# Designing a minibinder against a DUF192 protein

The target is a DUF192 domain-containing protein from Candidatus Colwellbacteria.

Target sequence: MKEIELYLKNRRLTVELADTLPRKAKGLMFRKKLESGKGMLFVFKKNQSIPIWMFGMRIPIDIIWINSAKEVVHIERDVEPCTSMHCPIMKSQTPSQYVLEVNAGLSNELGLTINELVSFNLI

Starting binder sequence: NIEEEIEALMGNGEDALSVVFDLLEYDLEKFAEVLQRLERRAENNEMARFFYRFFKSLYDENIEELQ

Structure prediction before any mutation:
Amino acid sequence: MKEIELYLKNRRLTVELADTLPRKAKGLMFRKKLESGKGMLFVFKKNQSIPIWMFGMRIPIDIIWINSAKEVVHIERDVEPCTSMHCPIMKSQTPSQYVLEVNAGLSNELGLTINELVSFNLI
Amino acid sequence: NIEEEIEALMGNGEDALSVVFDLLEYDLEKFAEVLQRLERRAENNEMARFFYRFFKSLYDENIEELQ
């Protein structure tokens, strides 16, 4: 799995890249834990409406939508796994090109807010 | 035995489901076989119907992206 470094405010994270359709579809499903400082960055080709759900998840997470200028546009905090076949869909009202998933609570710990710049480089 | 694979999806699901996602990335022919078997069970099994519809949409979208 390809990984890159990403800075969320002053916190350095090592995130897995979900940049293909199969990897984006699977995401973090079935993971029983996400190590401290780890996460997943979903990469799309353009700014768009990105639907996210919690089907197949085993841990709670924070979900962070990021636009093409690498600014945070929407945050869902402490999102619980979905244990049924009828899972809610979450999305940002503002277009985004990336979604960052991290352990639940990290966005609150960092005081993360809308319009914050996220630093990373895709090679 | 395909029934063992389908029952794993219908029962606990996690290991079998993870394998099916990996097939979409690494072995599209086997993924299509799983789809075909899910389709045959979908009329009489709500879980098979759910997985068929979900994975069929991924299969179709993935084929478009490969072209």
């Amino acid at each position: 799995m390809k990984e890159i470094e990403l800075y969320l405010k002053n916190r350095r994270l090592t995130v897995e890249l979900a940049d293909t359709l199969p990897r984006k579809a699977k995401g973090l499903m079935f993971r029983k834990k996400l190590e401290s400082g780890k996460g997943m960055l979903f990469v799309f080709k353009k700014n768009q409406s990105i639907p996210i759900w919690m089907f197949g998840m085993r841990i709670p997470i924070d979900i962070i939508w990021i636009n093409s200028a690498k600014e945070v546009v929407h945050i869902e905090r402490d999102v619980e796994p979905c244990t049924s076949m009828h899972c809610p869909i979450m999305k940002s009202q503002t277009p985004s090109q990336y979604v960052l998933e991290v352990n639940a609570g990290l966005s609150n710990e960092l005081g993360l807010t809308i319009n914050e710049l996220v630093s990373f480089n895709l090679i | 035995n395909i029934e063992e694979e389908i029952e794993a999806l219908m029962g606990n699901g996690e290991d079998a489901l993870s394998v099916v996602f990996d097939l979409l990335e690494y072995d599209l022919e086997k993924f299509a076989e799983v789809l075909q078997r899910l389709e045959r069970r979908a009329e009489n099994n709500e879980m098979a119907r759910f997985f068929y519809r979900f994975f069929k949409s991924l299969y179709d979208e993935n084929i478009e992206e490969l072209q």

All structures and binding changes described here are computed predictions, not laboratory measurements.

## The end of helix 4

The first design makes the substitution N62->I in binder helix 4, where N62 rests against the target's L21. The change is predicted to benefit binding. I62 keeps that contact and also reaches the target's P22, and a branched hydrocarbon probably suits these nonpolar neighbors better than an amide does. This design becomes the template, the best so far and the basis for further substitutions.

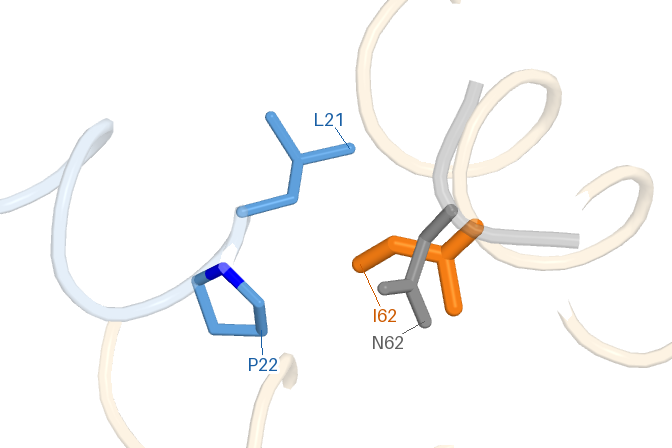
N62->I beside target L21 and P22, with the old side chain in gray, the new one in orange and target residues in blue. Each close-up shows one of several predicted models, with close polar atoms joined by dashes; the discussion ignores those that don't recur across predictions.

## Helix 2 and the polar contacts

L17->K replaces a helix 2 leucine that lies against the target's F30. The computed effect on binding is strongly unfavorable, and no reliable complex emerges. The likely cause is a charge placed at a nonpolar contact, close to the target's positive K26. The template keeps L17.

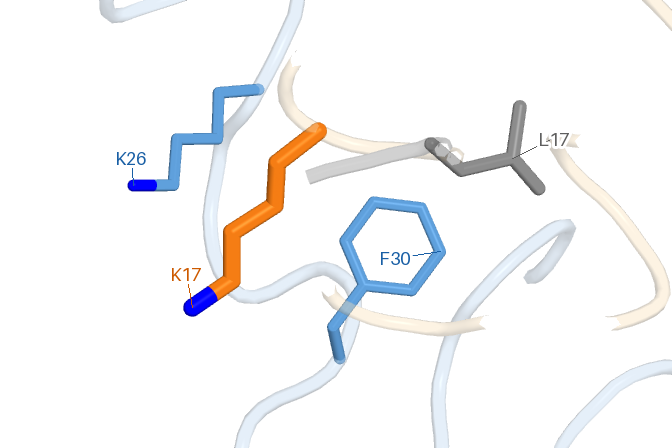
L17->K with target K26 and F30.

The next design combines D22->N, E25->K and E61->F. Binder D22 forms a salt bridge with the target's K26, E25 forms one with its R23 while touching its P22, and E61 leans on its L21. Should these substitutions be adopted, the target is expected to be held far more weakly, so they are dropped. The binder's placement becomes uncertain. Neutralizing one acid and reversing another opposite positive residues could explain this, although F61 may contribute.

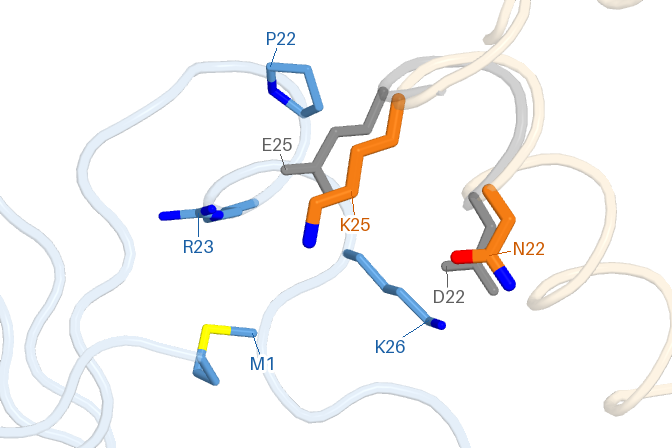
E25->K and D22->N laid onto the earlier design's pose, with target P22, R23 and K26.

L17->W, F50->W and E61->R enlarge the binder residues that meet, respectively, the target's F30, its W53, F55 and M85, and its L21. This variant's predicted affinity seems lower than that of the template, which stays. The new residues keep those partners, and W50 adds a hydrogen bond to the backbone of target M85. However, binder S18 and F21 lose the target's F30, and D22 loses its salt bridge. The added bulk may nudge helix 2 out of place.

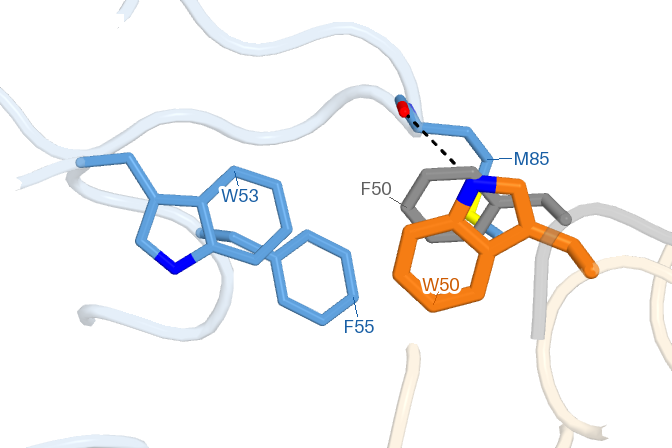
F50->W with target W53, F55 and M85.

D22->K reverses the charge facing the target's K26, and E65->Y replaces a residue that only grazes its L21. Per the model, the pair probably impairs recognition severely, and it is set aside. No convincing bound arrangement is found. Repulsion between the lysines is plausible, but the tyrosine's share is unknown.

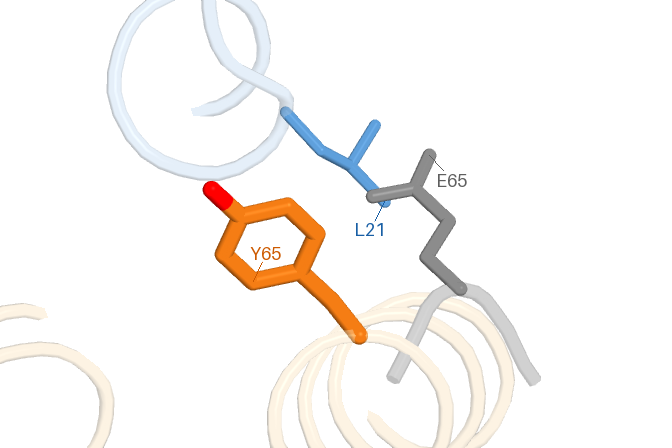
E65->Y with target L21.

D22->G removes the side chain paired with the target's K26, while I62->K changes the residue against its L21 and P22. For binding, the combination is predicted to be very harmful, and the template stands. There is no dependable complex to inspect. Glycine both forfeits the salt bridge and tends to destabilize helices, though this design cannot separate its effect from the lysine's.

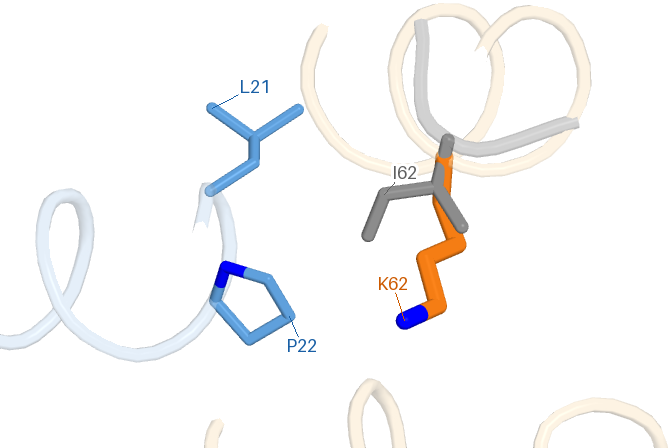
I62->K laid onto the earlier design's pose, with target L21 and P22.

D15->W and E25->V replace binder acids that pair with the target's R58 and R23, respectively. Their modelled effect on binding is sharply unfavorable, and neither is kept. The binder finds no clear position, perhaps because nonpolar side chains cannot balance either arginine's charge.

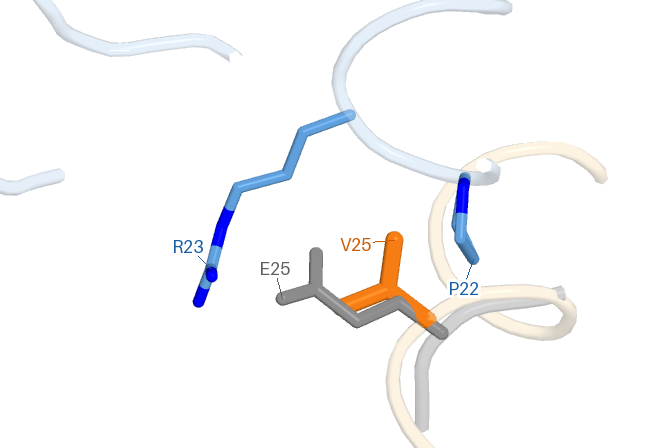
E25->V with target P22 and R23.

D22->S and E25->A shorten the acids that reach the target's K26 and R23. With both adopted, the predicted hold on the target is much weaker, so the template is unchanged. Again the docking is uncertain. Such small residues are unlikely to clash, which points to lost attraction as the cause, without showing which acid matters more.

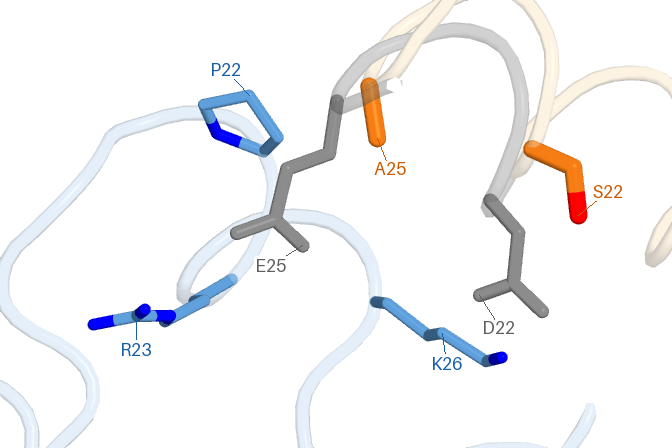
E25->A and D22->S with target P22, R23 and K26.

D15->Y, L17->F and E61->L alter the binder's contacts with the target's R58, F30 and L21, respectively. Compared with the template, the variant has a lower computed affinity and is not retained. Y15 has no lasting partner, F17 touches the target's F30 and F55, and L61 stays on its L21. Binder I2 gains the target's S84 and M85, but S18 loses its hydrogen bond to target K26 and F50 loses target F55. The new packing apparently fails to repay these losses and the missing salt bridge.

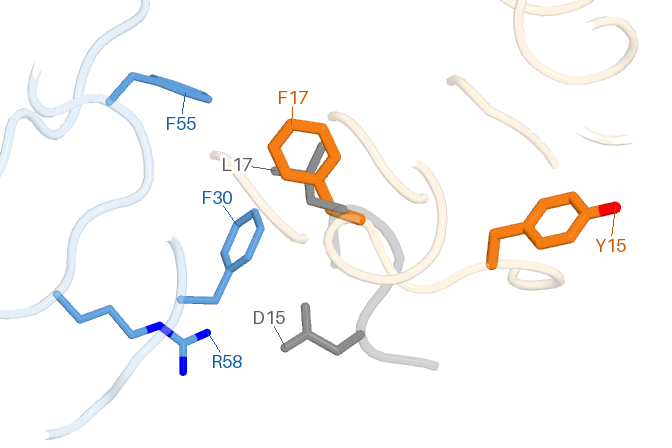
L17->F and D15->Y with target F30, F55 and R58.

## The aromatic contacts

F21->L trims a binder ring that spans the target's A25, K26, M29 and F30. According to the model, recognition probably stays about the same, and the template keeps F21. The leucine touches only target K26, while binder L17 gains target F55. A smaller nonpolar residue seems sufficient here, possibly because its neighbor compensates.

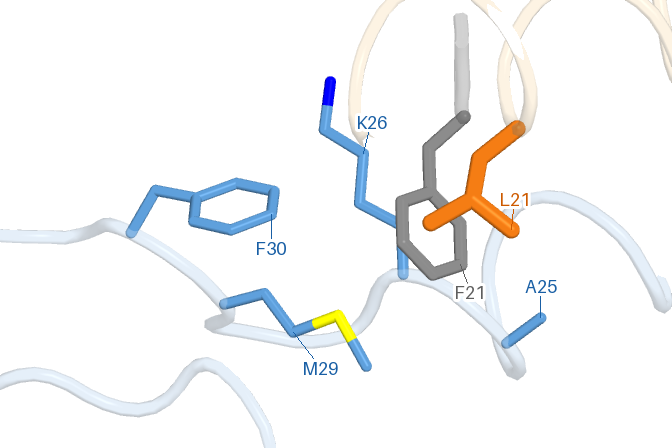
F21->L with target A25, K26, M29 and F30.

E46->V, F50->L and E61->N all lie in helix 4. Binder E46 touches the target's M85, F50 sits against its W53, F55 and M85, and E61 meets its L21. The set is predicted to do great harm to binding and is discarded. No trustworthy complex results. Leucine may cover the target's aromatic patch poorly, but the other substitutions could also be responsible.

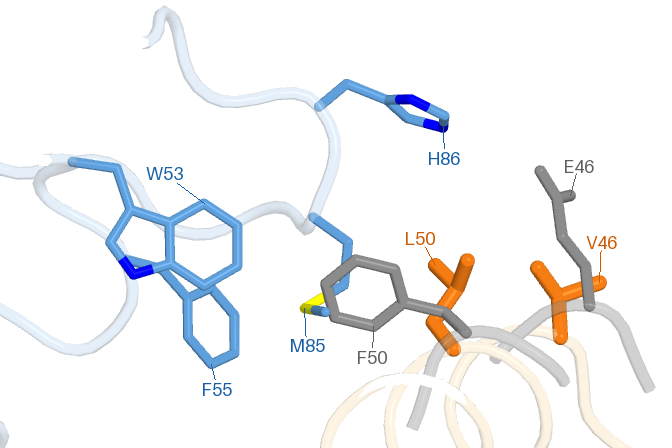
F50->L and E46->V with target W53, F55, M85 and H86.

F21->H changes the ring on the target's A25, K26, M29 and F30, and E25->F replaces the acid beside its P22 and R23. The calculated effect on binding is very unfavorable, leaving the template in place. The bound position is unresolved. A more polar ring at a nonpolar contact and a lost salt bridge are both reasonable explanations.

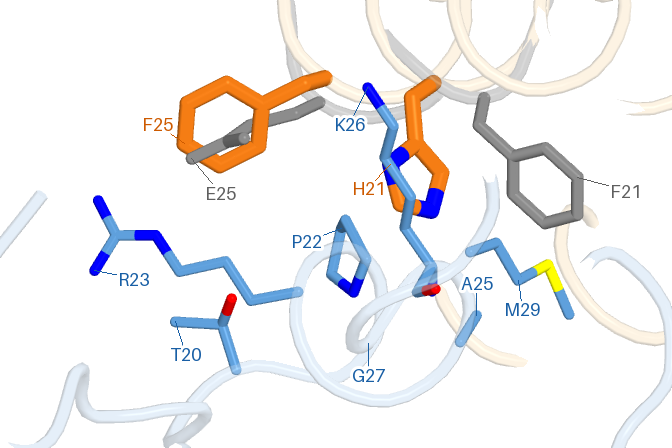
F21->H and E25->F laid onto the earlier design's pose, with target residues including P22, R23, A25, K26 and M29.

I2->M changes a helix 1 residue that touches the target's F55. Should it be adopted, the target is expected to be held about equally tightly, so I2 stays. Methionine makes the same contact, suggesting that either nonpolar side chain serves.

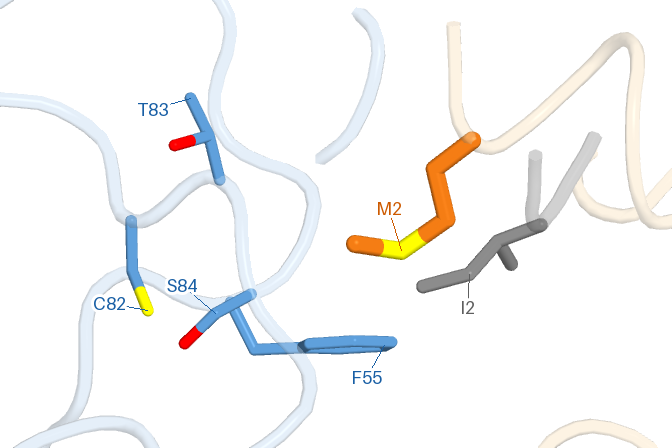
I2->M, with the old binder laid onto the new pose, near target F55, C82, T83 and S84.

The next design joins S18->L, F50->V and I62->Y. Binder S18 hydrogen-bonds to the target's K26 and touches its F30, F50 covers its W53, F55 and M85, and I62 meets its L21 and P22. The predicted affinity falls far below the template's, and the design is dropped. It yields no credible complex. Leucine cannot make the hydrogen bond and valine has much less reach than phenylalanine, but no single cause is isolated.

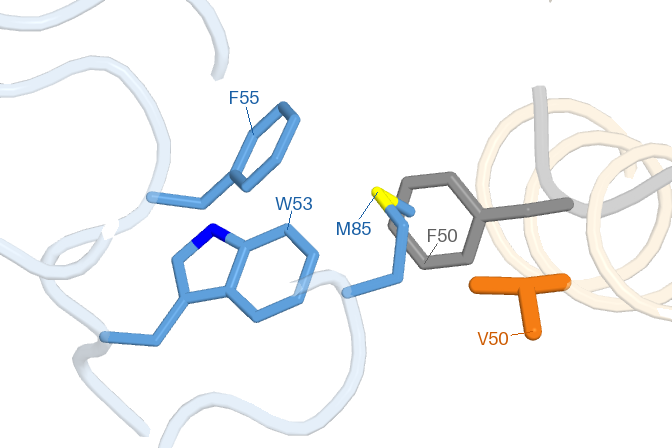
F50->V with target W53, F55 and M85.

G13->P changes a helix 2 residue with no persistent target contact, and F54->W enlarges a helix 4 ring that rests on the target's W53. Per the model, the pair probably enhances recognition, and it enters the template. W54 reaches the target's M29 and F55 as well as W53, while P13 remains out of contact. Binder S18 and F21 lose target F30, and S18 also loses its hydrogen bond. The broader ring plausibly outweighs these losses, though proline could contribute by shaping the helix.

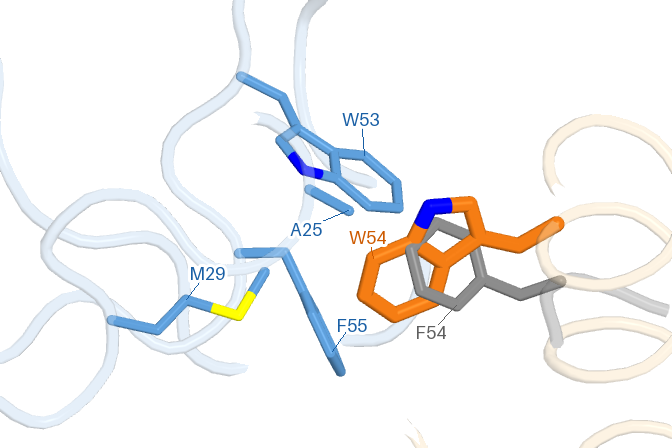
F54->W with target A25, M29, W53 and F55.

## Around the target's L21, A25 and K26

F21->D replaces the ring now lying on the target's A25, K26 and M29, and E46->M changes a residue touching its M85. For binding, the computed result is severely harmful, and both are rejected. The binder has no well-defined placement. Even near a lysine, aspartate is probably costly in such nonpolar surroundings, although M46 is not tested alone.

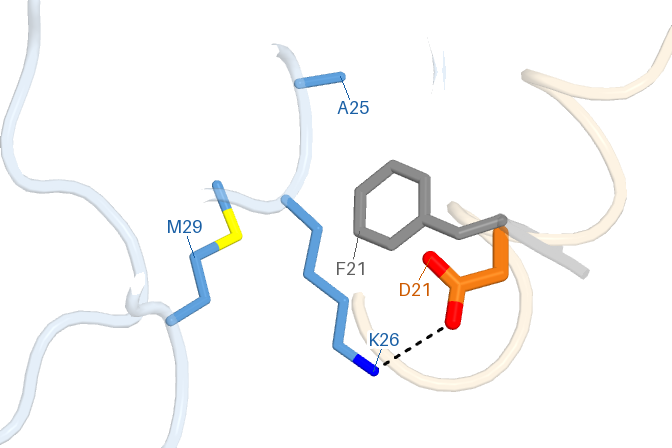
F21->D with target A25, K26 and M29.

L58->A shortens a helix 4 leucine nestled against the target's L21 and A25. Its predicted effect on binding is strongly unfavorable, so L58 stays. Alanine merely brushes target L21 and loses target A25. Because this substitution is made alone, it is good evidence that the leucine fills an important space.

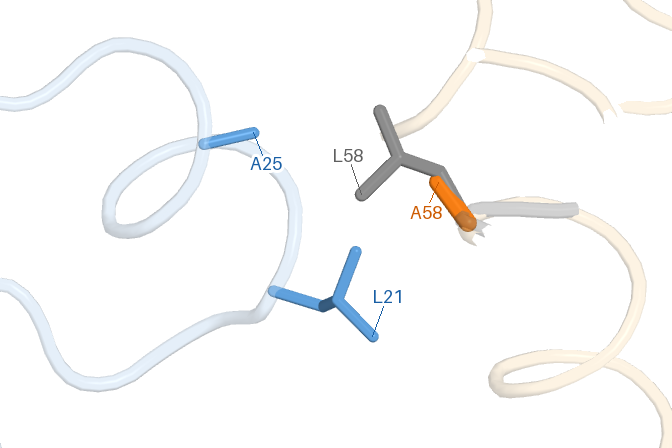
L58->A with target L21 and A25.

S18->N, F51->Y and I62->K come together. Binder S18 now only skims the target's K26, F51 touches its F55, and I62 touches its L21 and P22. With these adopted, the target is predicted to be held more tightly, and the design becomes the template. N18 hydrogen-bonds to target K26, Y51 keeps target F55, and K62 keeps only target L21, which binder L24 now reaches too. The restored hydrogen bond may help, but credit belongs to the set. Lysine is evidently acceptable at 62 here, which casts suspicion on D22->G in their earlier pairing.

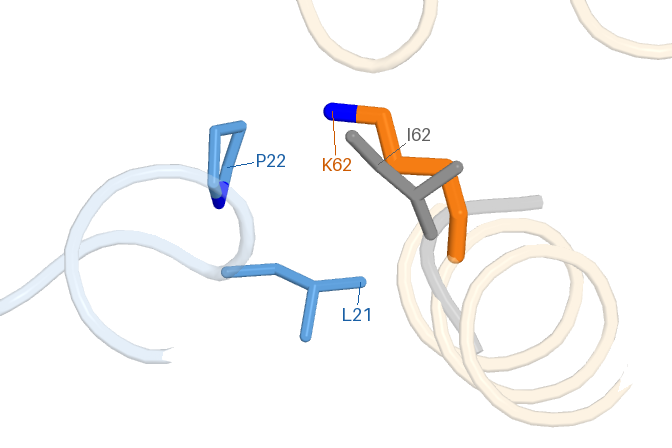
I62->K with target L21 and P22.

E14->M, L58->I and E61->M change, respectively, an acid that touches the target's F30 and pairs with its R58, the leucine on its A25, and the residue on its L21. The variant's modelled affinity is far lower than the template's, and it is not kept. No reliable complex is obtained. The missing salt bridge, or a poorer fit of isoleucine's branching at 58, could be responsible.

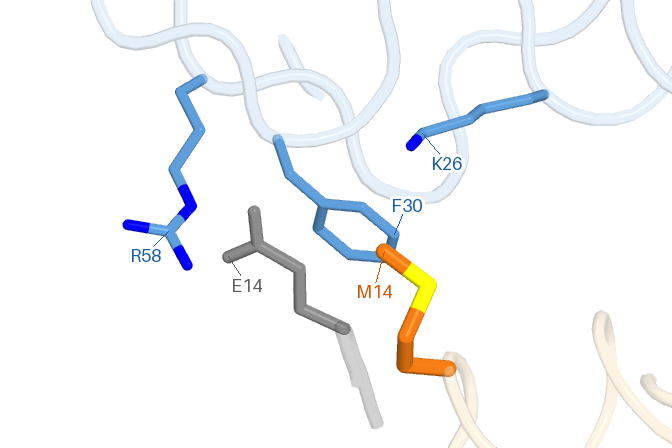
E14->M with target K26, F30 and R58.

## What this target wants

The best design carries G13->P, S18->N, F51->Y, F54->W and, by way of isoleucine, N62->K. It is predicted to bind far better than the starting binder, with a confidently modelled interface.

Final binder sequence: NIEEEIEALMGNPEDALNVVFDLLEYDLEKFAEVLQRLERRAENNEMARFYYRWFKSLYDEKIEELQ

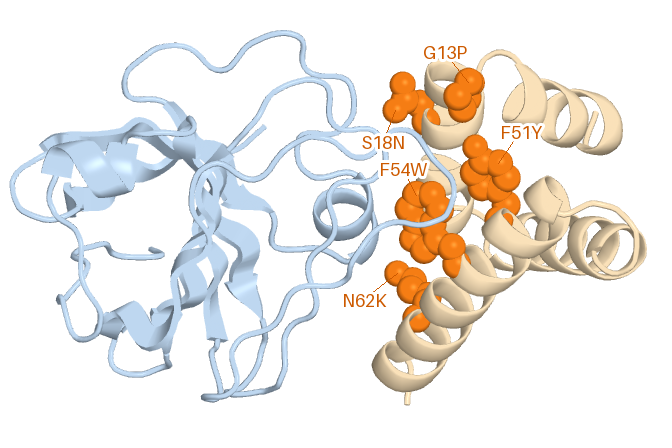
The final complex, with the target in pale blue, the binder in pale orange and side chains that differ from the start as orange spheres.

The predictions favor a nonpolar center. On binder helix 4, this means F50, Y51 and W54 against the target's patch of M29, W53, F55 and M85, with E46 and M47 also meeting M85, and leucine at 58 against target A25. On helix 2, they favor leucine at 17 on target F30 and phenylalanine or leucine at 21. Position 62 accepts isoleucine or, in the final setting, lysine, whose hydrocarbon stem can lie along target L21.

Around that center, the predictions favor acidic or hydrogen-bonding binder residues facing the target's positive ones: E14 toward R58, N18 toward K26, and the retained D15, D22 and E25. Every design replacing one of these acids fares worse, though each carries other substitutions, and of their salt bridges only that of E14 appears in the final interface.

The clearest things to avoid, by these predictions, are lysine at binder position 17 and alanine at 58. Evidence from combined substitutions also argues against polar residues at 21, smaller ones at 50, and positive charges at 22 or 25.